# Minibinder variants against ZapA

The target was cell division protein ZapA from Syntrophomonadaceae.

Target sequence: MDRKSSQNINKVAVEIFNQVYIVKGTENIEYIEMLAAYVDRRMRMIEQRNHSLSVTKVAVLTALNLADEMNKLQEDYDDLVKALEEEKRNRTV

Starting minibinder: NVPSEEEIEALLRRVEELLRRLREVMATDPPEAIELIRELGEAGRIAVKGDGKRARKFVRELSSIVKEMRRKGASVEVFEAFIDAILGIR

Predicted structure:
């Protein structure tokens, strides 16, 4: 579906790892630029660890690392919420 | 609008200071602890936005605070303020 009922689509030109991309989305321009800068930084960190990697391999490894961090952040957040809910139950006694 | 790296570093230093002061007062000064918790939630949200590593580190620090508040016997209103700040972030 090409219909957007609630928000305008932004198109933002960003540079990531020496290439320019047009990113489309409903997020504000500054947020899209922040994400692009973050991905660029993470790709350069991967490349610095192993200079022999192709650009494609750098990108794939970066995506895997970001997915891992997202999953682990969710786990850490769930643990925090569990600890808080346990404390809430204990204090009602 | 988008914070510079220097502005991010300043926010991270402020988050570290807020954490340190909260540990000092969490059991002995509930009004100050509650105010620090509100500031911590706001500063932390801005400082970790768009960076999974910083967000993960921040969440681990928050877990450490919960354990310390439990150990030191922080008051119910301090715990409720902390819960509101953390669970109210969506």
């Amino acid at each position: 579906m090409d219909r957007k009922s609630s928000q305008n689509i932004n198109k933002v030109a960003v540079e990531i790892f020496n290439q320019v991309y047009i990113v489309k989305g409903t997020e504000n321009i500054e947020y899209i630029e922040m994400l692009a800068a973050y991905v660029d930084r993470r790709m350069r960190m991967i490349e610095q660890r192993n200079h022999s990697l192709s650009v494609t391999k750098v990108a794939v490894l970066t995506a895997l690392n970001l997915a891992d961090e997202m999953n682990k952040l969710q786990e850490d957040y769930d643990d925090l919420v569990k600890a808080l809910e346990e404390e809430k139950r204990n204090r009602t006694v | 609008n988008v914070p510079s790296e220097e502005e991010i570093e300043a926010l991270l230093r402020r988050v570290e200071e807020l954490l340190r002061r909260l540990r000092e007062v969490m059991a002995t000064d509930p009004p100050e602890a509650i105010e620090l918790i509100r500031e911590l939630g706001e500063a932390g949200r801005i400082a970790v936005k768009g960076d999974g590593k910083r967000a993960r580190k921040f969440v681990r620090e928050l877990s450490s605070i919960v354990k310390e508040m439990r150990r030191k016997g922080a008051s119910v209103e301090v715990f409720e303020a902390f819960i509101d700040a953390i669970l109210g972030i969506r």

All structures, and all judgments of whether a mutation raised, lowered or preserved binding, were computed rather than measured.

## The binder's loops and helix 3

Step 1 made N1E at the binder's N-terminus. Asn1 had no assignable contacts, because the starting design could not be placed reliably on the target. The mutation was predicted to be neutral, and the start remained the reference. With the added negative charge, the placement was still uncertain.

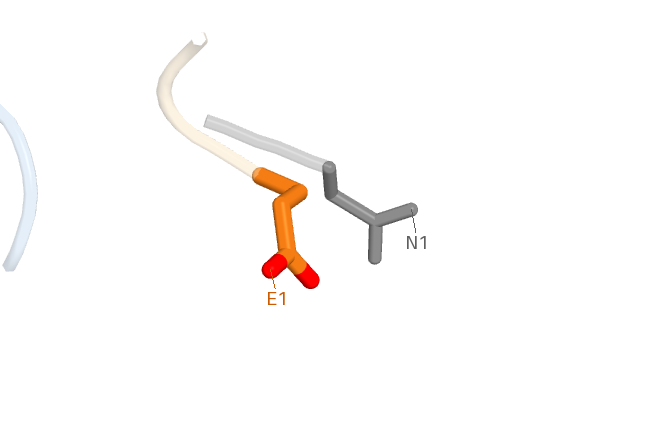
N1E, with the old binder laid onto the new pose, the old side chain gray and the new one orange; target residues, blue in other close-ups, are too distant to be drawn. Here and below, any dashes link polar atoms that lie close in one sampled model; the text goes by what most predictions agree on, which may be fewer bonds.

Step 2 combined D51L+R70L, replacing charged residues in the loop before helix 3 and in the helix itself, neither with known partners. The calculation disfavored the pair. The variant had no dependable pose, and the loss could not be assigned to either leucine.

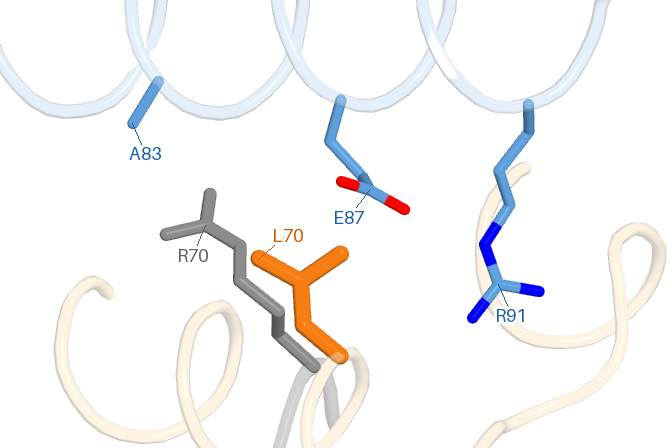
R70L, with target Ala83, Glu87 and Arg91.

Step 3 changed binder Arg70 alone, to a shorter, uncharged amide, with R70N. Binding was predicted to be about the same, and the mutation was not kept. The pose stayed unresolved, and the arginine apparently contributed little in this background.

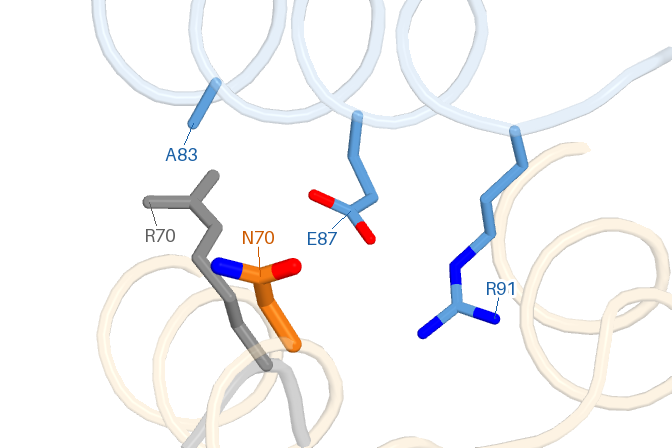
R70N, with target Ala83, Glu87 and Arg91.

In step 4, L62F put an aromatic ring in helix 3, where the contacts of Leu62 were undefined. This was predicted to weaken binding. With no trustworthy placement for either design, the cause remained unclear.

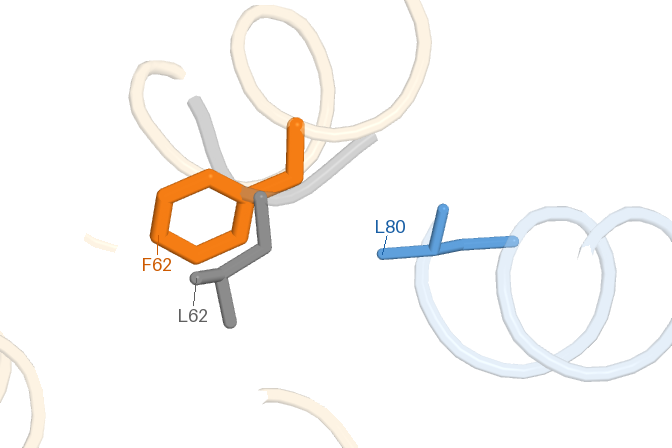
L62F beside target Leu80.

Step 5 returned to the binder's loop with D51S, removing a carboxylate that had no established partner. The variant was less likely to bind, by the model. No contacts could explain this, although both variants lacking Asp51 had now fallen behind, suggesting that the aspartate was useful.

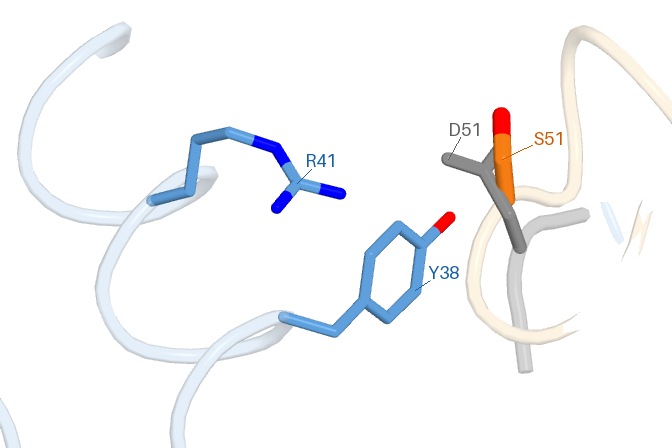
D51S, with target Tyr38 and Arg41.

Step 6, S63F, exchanged a small polar residue of helix 3, also without defined contacts, for a large hydrophobic one. It was predicted to be deleterious. The pose was again too uncertain to offer a reason, and the start was still the reference.

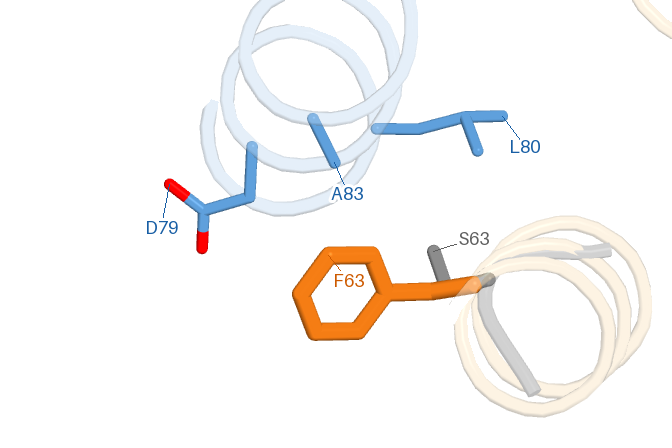
S63F, with target Asp79, Leu80 and Ala83.

## Helix 4 and the target's C-terminal end

Step 7 made F79I in helix 4, where Phe79 had no reliably modelled partners. The mutation was predicted to improve binding, and this variant became the reference. The binder now took a defined pose, with Ile79 against target Glu87, Lys88 and Arg91. These residues have charged tips but aliphatic stems, which can support a hydrophobic side chain. A compact, branched isoleucine probably fitted among them better than the broad phenyl ring.

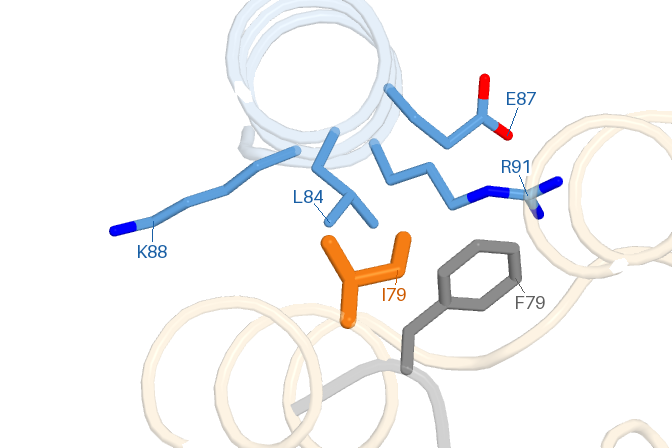
F79I, with target Leu84, Glu87, Lys88 and Arg91.

## The start of helix 3, near target Tyr38 and Glu69

Step 8 introduced G52I. Binder Gly52 had only grazed target Tyr38 and Glu69. The calculation favored the change, and it was carried forward. Ile52 rested against Glu69 and formed a backbone hydrogen bond to Tyr38, while neighboring binder Asp51 gained a salt bridge with target Arg41. Replacing a flexible glycine may have both filled space and steadied the junction between loop and helix, positioning these polar contacts.

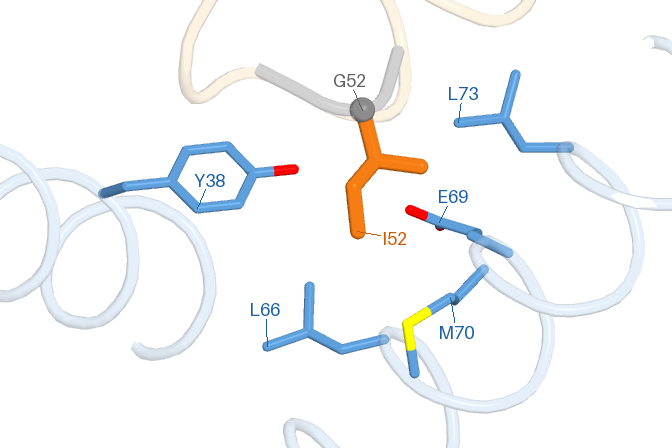
G52I, with target Tyr38, Leu66, Glu69, Met70 and Leu73.

Step 9, A55F, enlarged a binder alanine that lay against target Leu73. The mutation was predicted to impair binding and was dropped. Phe55 still touched Leu73, but further along the helix, binder Val66 lost contact with target Leu80. The ring found no new partner and may have levered the helix away from a surface that alanine already fitted.

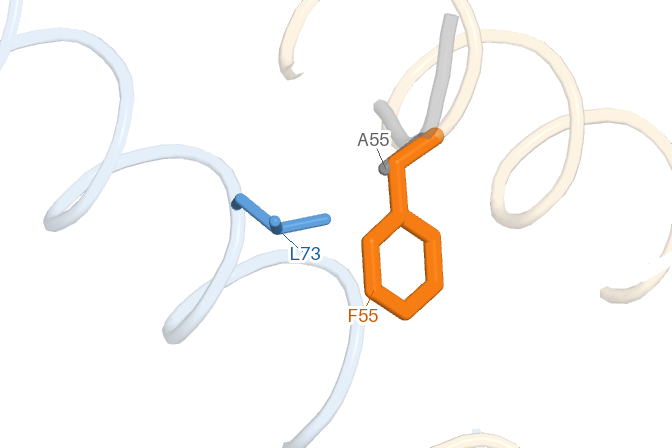
A55F beside target Leu73.

Step 10 joined I52W+F82D. Binder Ile52 had engaged target Tyr38 and Glu69, and Phe82 in helix 4 had covered target Leu84. By the model, this variant was far less likely to bind than the reference, and it no longer had a reliable pose. Tryptophan may have been too bulky, and aspartate is a poor partner for a leucine, but the two effects were not separated.

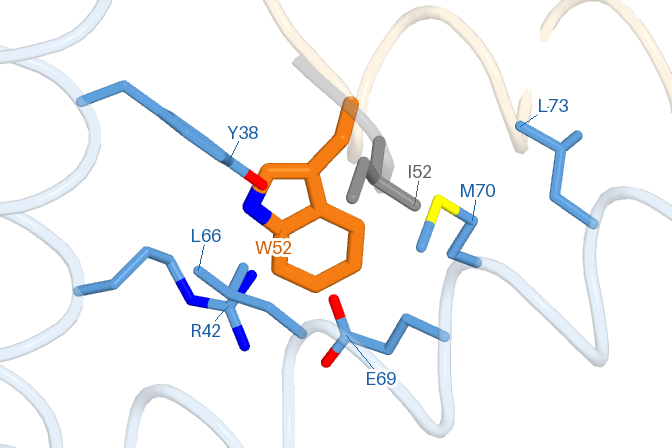
I52W, with the variant laid onto the earlier design's pose, near target Tyr38, Arg42, Leu66, Glu69, Met70 and Leu73.

Step 11 replaced two helix 3 arginines with R56W+R70H. Arg56 had lain along target Lys72 and Leu73 and formed a salt bridge with Asp76, while Arg70 had made one with target Glu87. The combination was predicted to weaken binding. Trp56 and His70 kept those neighbors, but hydrogen bonds replaced both salt bridges, and binder Asp51 lost its bridge to target Arg41. Poorer charge pairing was a plausible cause, though each mutation's share was unknown.

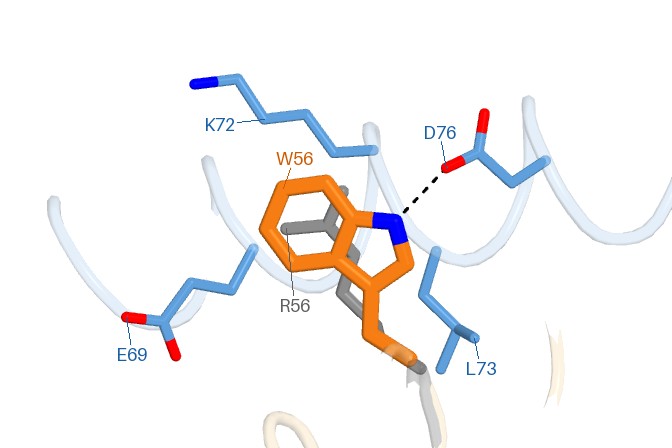
R56W, with target Glu69, Lys72, Leu73 and Asp76.

Step 12 tested I52P, at the binder residue that hydrogen-bonded to target Tyr38 and leaned on Glu69. The substitution was predicted to be deleterious. Pro52 touched Tyr38 but made neither original interaction, and binder Val66 parted from target Leu80. Proline lacks an amide hydrogen and restricts the backbone, either of which could have cost the hydrogen bond and shifted the helix.

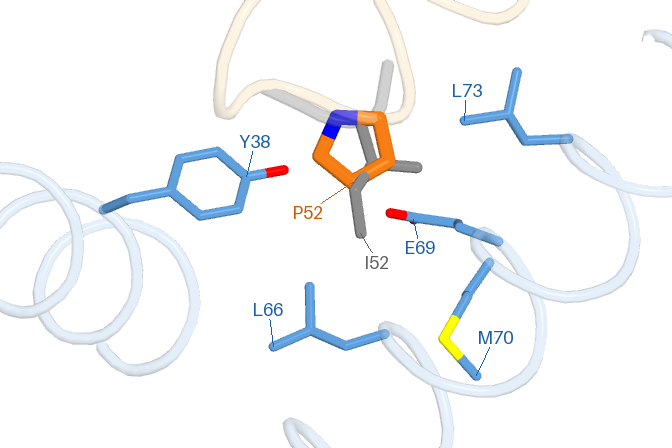
I52P, with target Tyr38, Leu66, Glu69, Met70 and Leu73.

In step 13, I52K+R70A altered the same isoleucine along with the binder arginine paired with target Glu87. The calculation strongly disfavored this variant, leaving the step 8 design as the reference. Lys52 formed a salt bridge with target Glu69 but also came near the positive charge of target Arg42. Ala70 touched Glu87 and made a backbone hydrogen bond to target Arg91, but could not keep the salt bridge.

Other contacts rearranged too. Binder Asp51 lost its bridge to target Arg41, and binder Arg56 left target Lys72. Binder Val2 moved from target Met34 to Asn28, while binder Val59 and Val76 reached target Tyr77 and Lys88, respectively. Repulsion and lost charge pairs probably outweighed the new contacts, though neither mutation could be singled out.

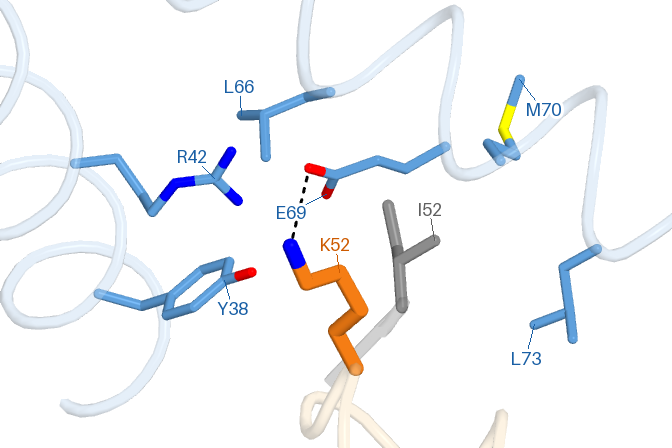
I52K, with target Tyr38, Arg42, Leu66, Glu69, Met70 and Leu73.

Step 14 made K53R. Binder Lys53 had formed a salt bridge with target Glu69 while sitting close to the like charge of target Arg42. The mutation was predicted to be beneficial and entered the reference. Arg53 had the same two neighbors, and binder Ile86 lost contact with target Leu84. A guanidinium group might pair better with the glutamate, but the contacts themselves did not explain the gain.

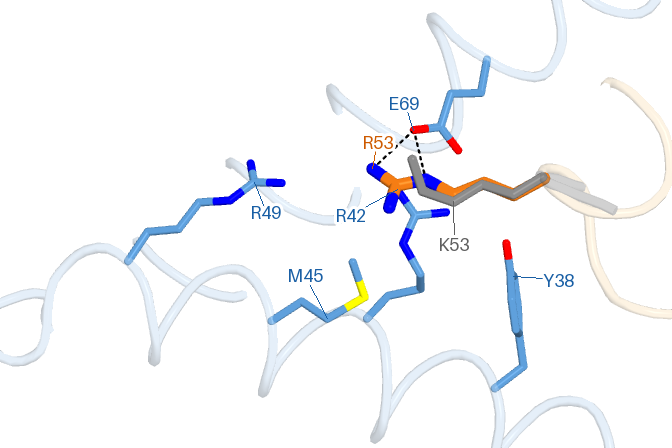
K53R, with target Tyr38, Arg42, Met45, Arg49 and Glu69.

## Helix 4 around target Leu84

Step 15 combined I83L+I86V in helix 4. Ile83 had contacted target Leu84 and Lys88, while Ile86 had touched target Tyr77 and Leu80, with a backbone hydrogen bond to the tyrosine. Together the mutations were predicted to strengthen binding, and both were kept. Leu83 lay against target Leu84 and Glu85. Val86 retained the contacts of the isoleucine and also reached Leu84. A closer fit around that leucine may have outweighed the loss of a salt bridge between binder Glu80 and target Lys88. Neither mutation was tested alone.

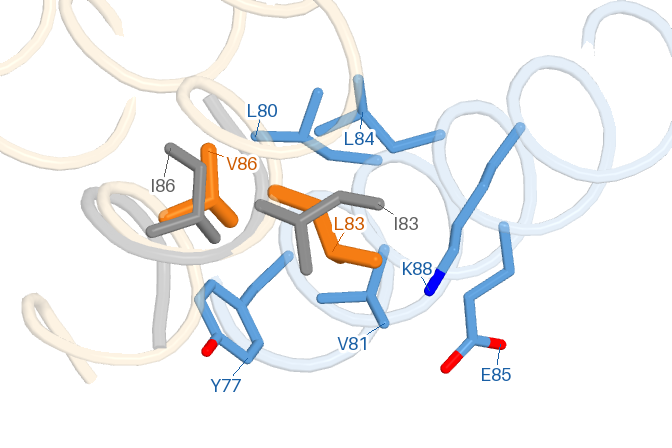
I83L+I86V, with target Tyr77, Leu80, Val81, Leu84, Glu85 and Lys88.

Step 16 introduced I52M+F82V, changing the binder isoleucine at target Tyr38 and Glu69 and the binder phenylalanine at target Leu84. The pair was predicted to impair binding. Met52 reached target Leu66, Glu69 and Met70 but lacked the hydrogen bond to Tyr38, and Val82 still met Leu84. Binder Arg90 gained contact with target Tyr77, whereas target Arg91 lost both its backbone hydrogen bond with binder Arg70 and its contact with binder Ile79. The added hydrophobic contacts apparently did not offset these losses, for which either mutation could have been responsible.

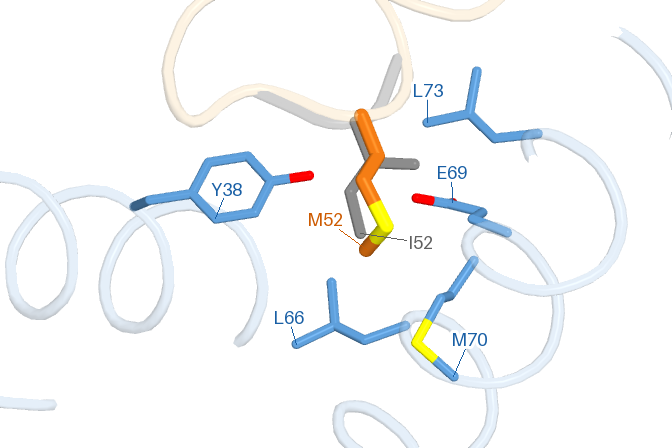
I52M, with target Tyr38, Leu66, Glu69, Met70 and Leu73.

Step 17, F82Y, added a hydroxyl to the binder ring resting on target Leu84. The change was predicted to be neutral, and the reference kept Phe82. Tyr82 preserved the contact, and binder Arg90 again touched target Tyr77. The shared aromatic ring probably did the same job in both designs.

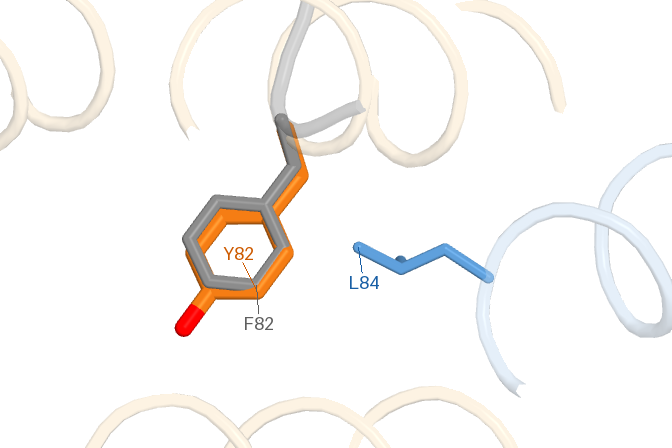
F82Y beside target Leu84.

## The interface as a whole

The best design was that of step 15, carrying G52I+K53R+F79I+I83L+I86V. It had a confidently modelled interface and was predicted to be far more likely to bind than the start.

Final sequence: NVPSEEEIEALLRRVEELLRRLREVMATDPPEAIELIRELGEAGRIAVKGDIRRARKFVRELSSIVKEMRRKGASVEVIEAFLDAVLGIR

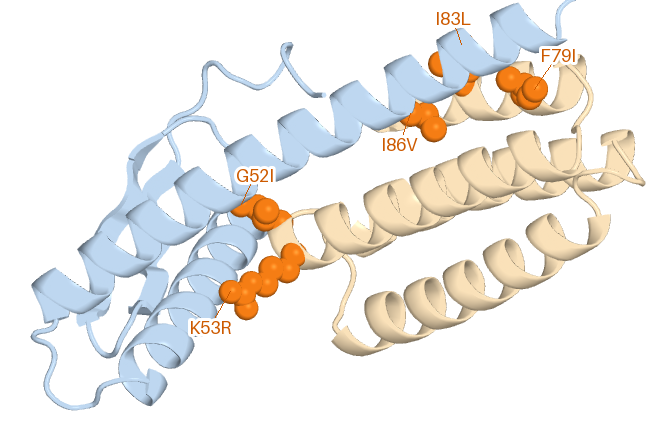
The final complex, with the target pale blue, the binder pale orange and the side chains that differ from the start as orange spheres.

The predictions favored a binder that laid helices 3 and 4 along a hydrophobic stripe formed by target Leu73, Tyr77, Leu80, Val81 and Leu84. Binder Ala55, Val59, Leu62, Val66, Phe82, Leu83, Val86 and Leu87 covered this stripe, mostly with small or medium aliphatic side chains, and position 82 accepted either phenylalanine or tyrosine. Isoleucine was favored at each end: at binder position 79, against the stems of target Glu87, Lys88 and Arg91, and at position 52, with its backbone hydrogen bond to target Tyr38.

Around this core, the favored design had complementary charges, pairing binder Asp51, Arg53, Arg56 and Arg70 with target Arg41, Glu69, Asp76 and Glu87, respectively. The calculations argued against glycine or proline at binder position 52 and phenylalanine at 55 or 79. They also disfavored phenylalanine at 62 or 63 and replacement of Asp51, although only in designs with uncertain poses. On the weaker evidence of paired mutations, they discouraged tryptophan, lysine or methionine at 52, aspartate or valine at 82, and giving up the salt bridges at 56 and 70.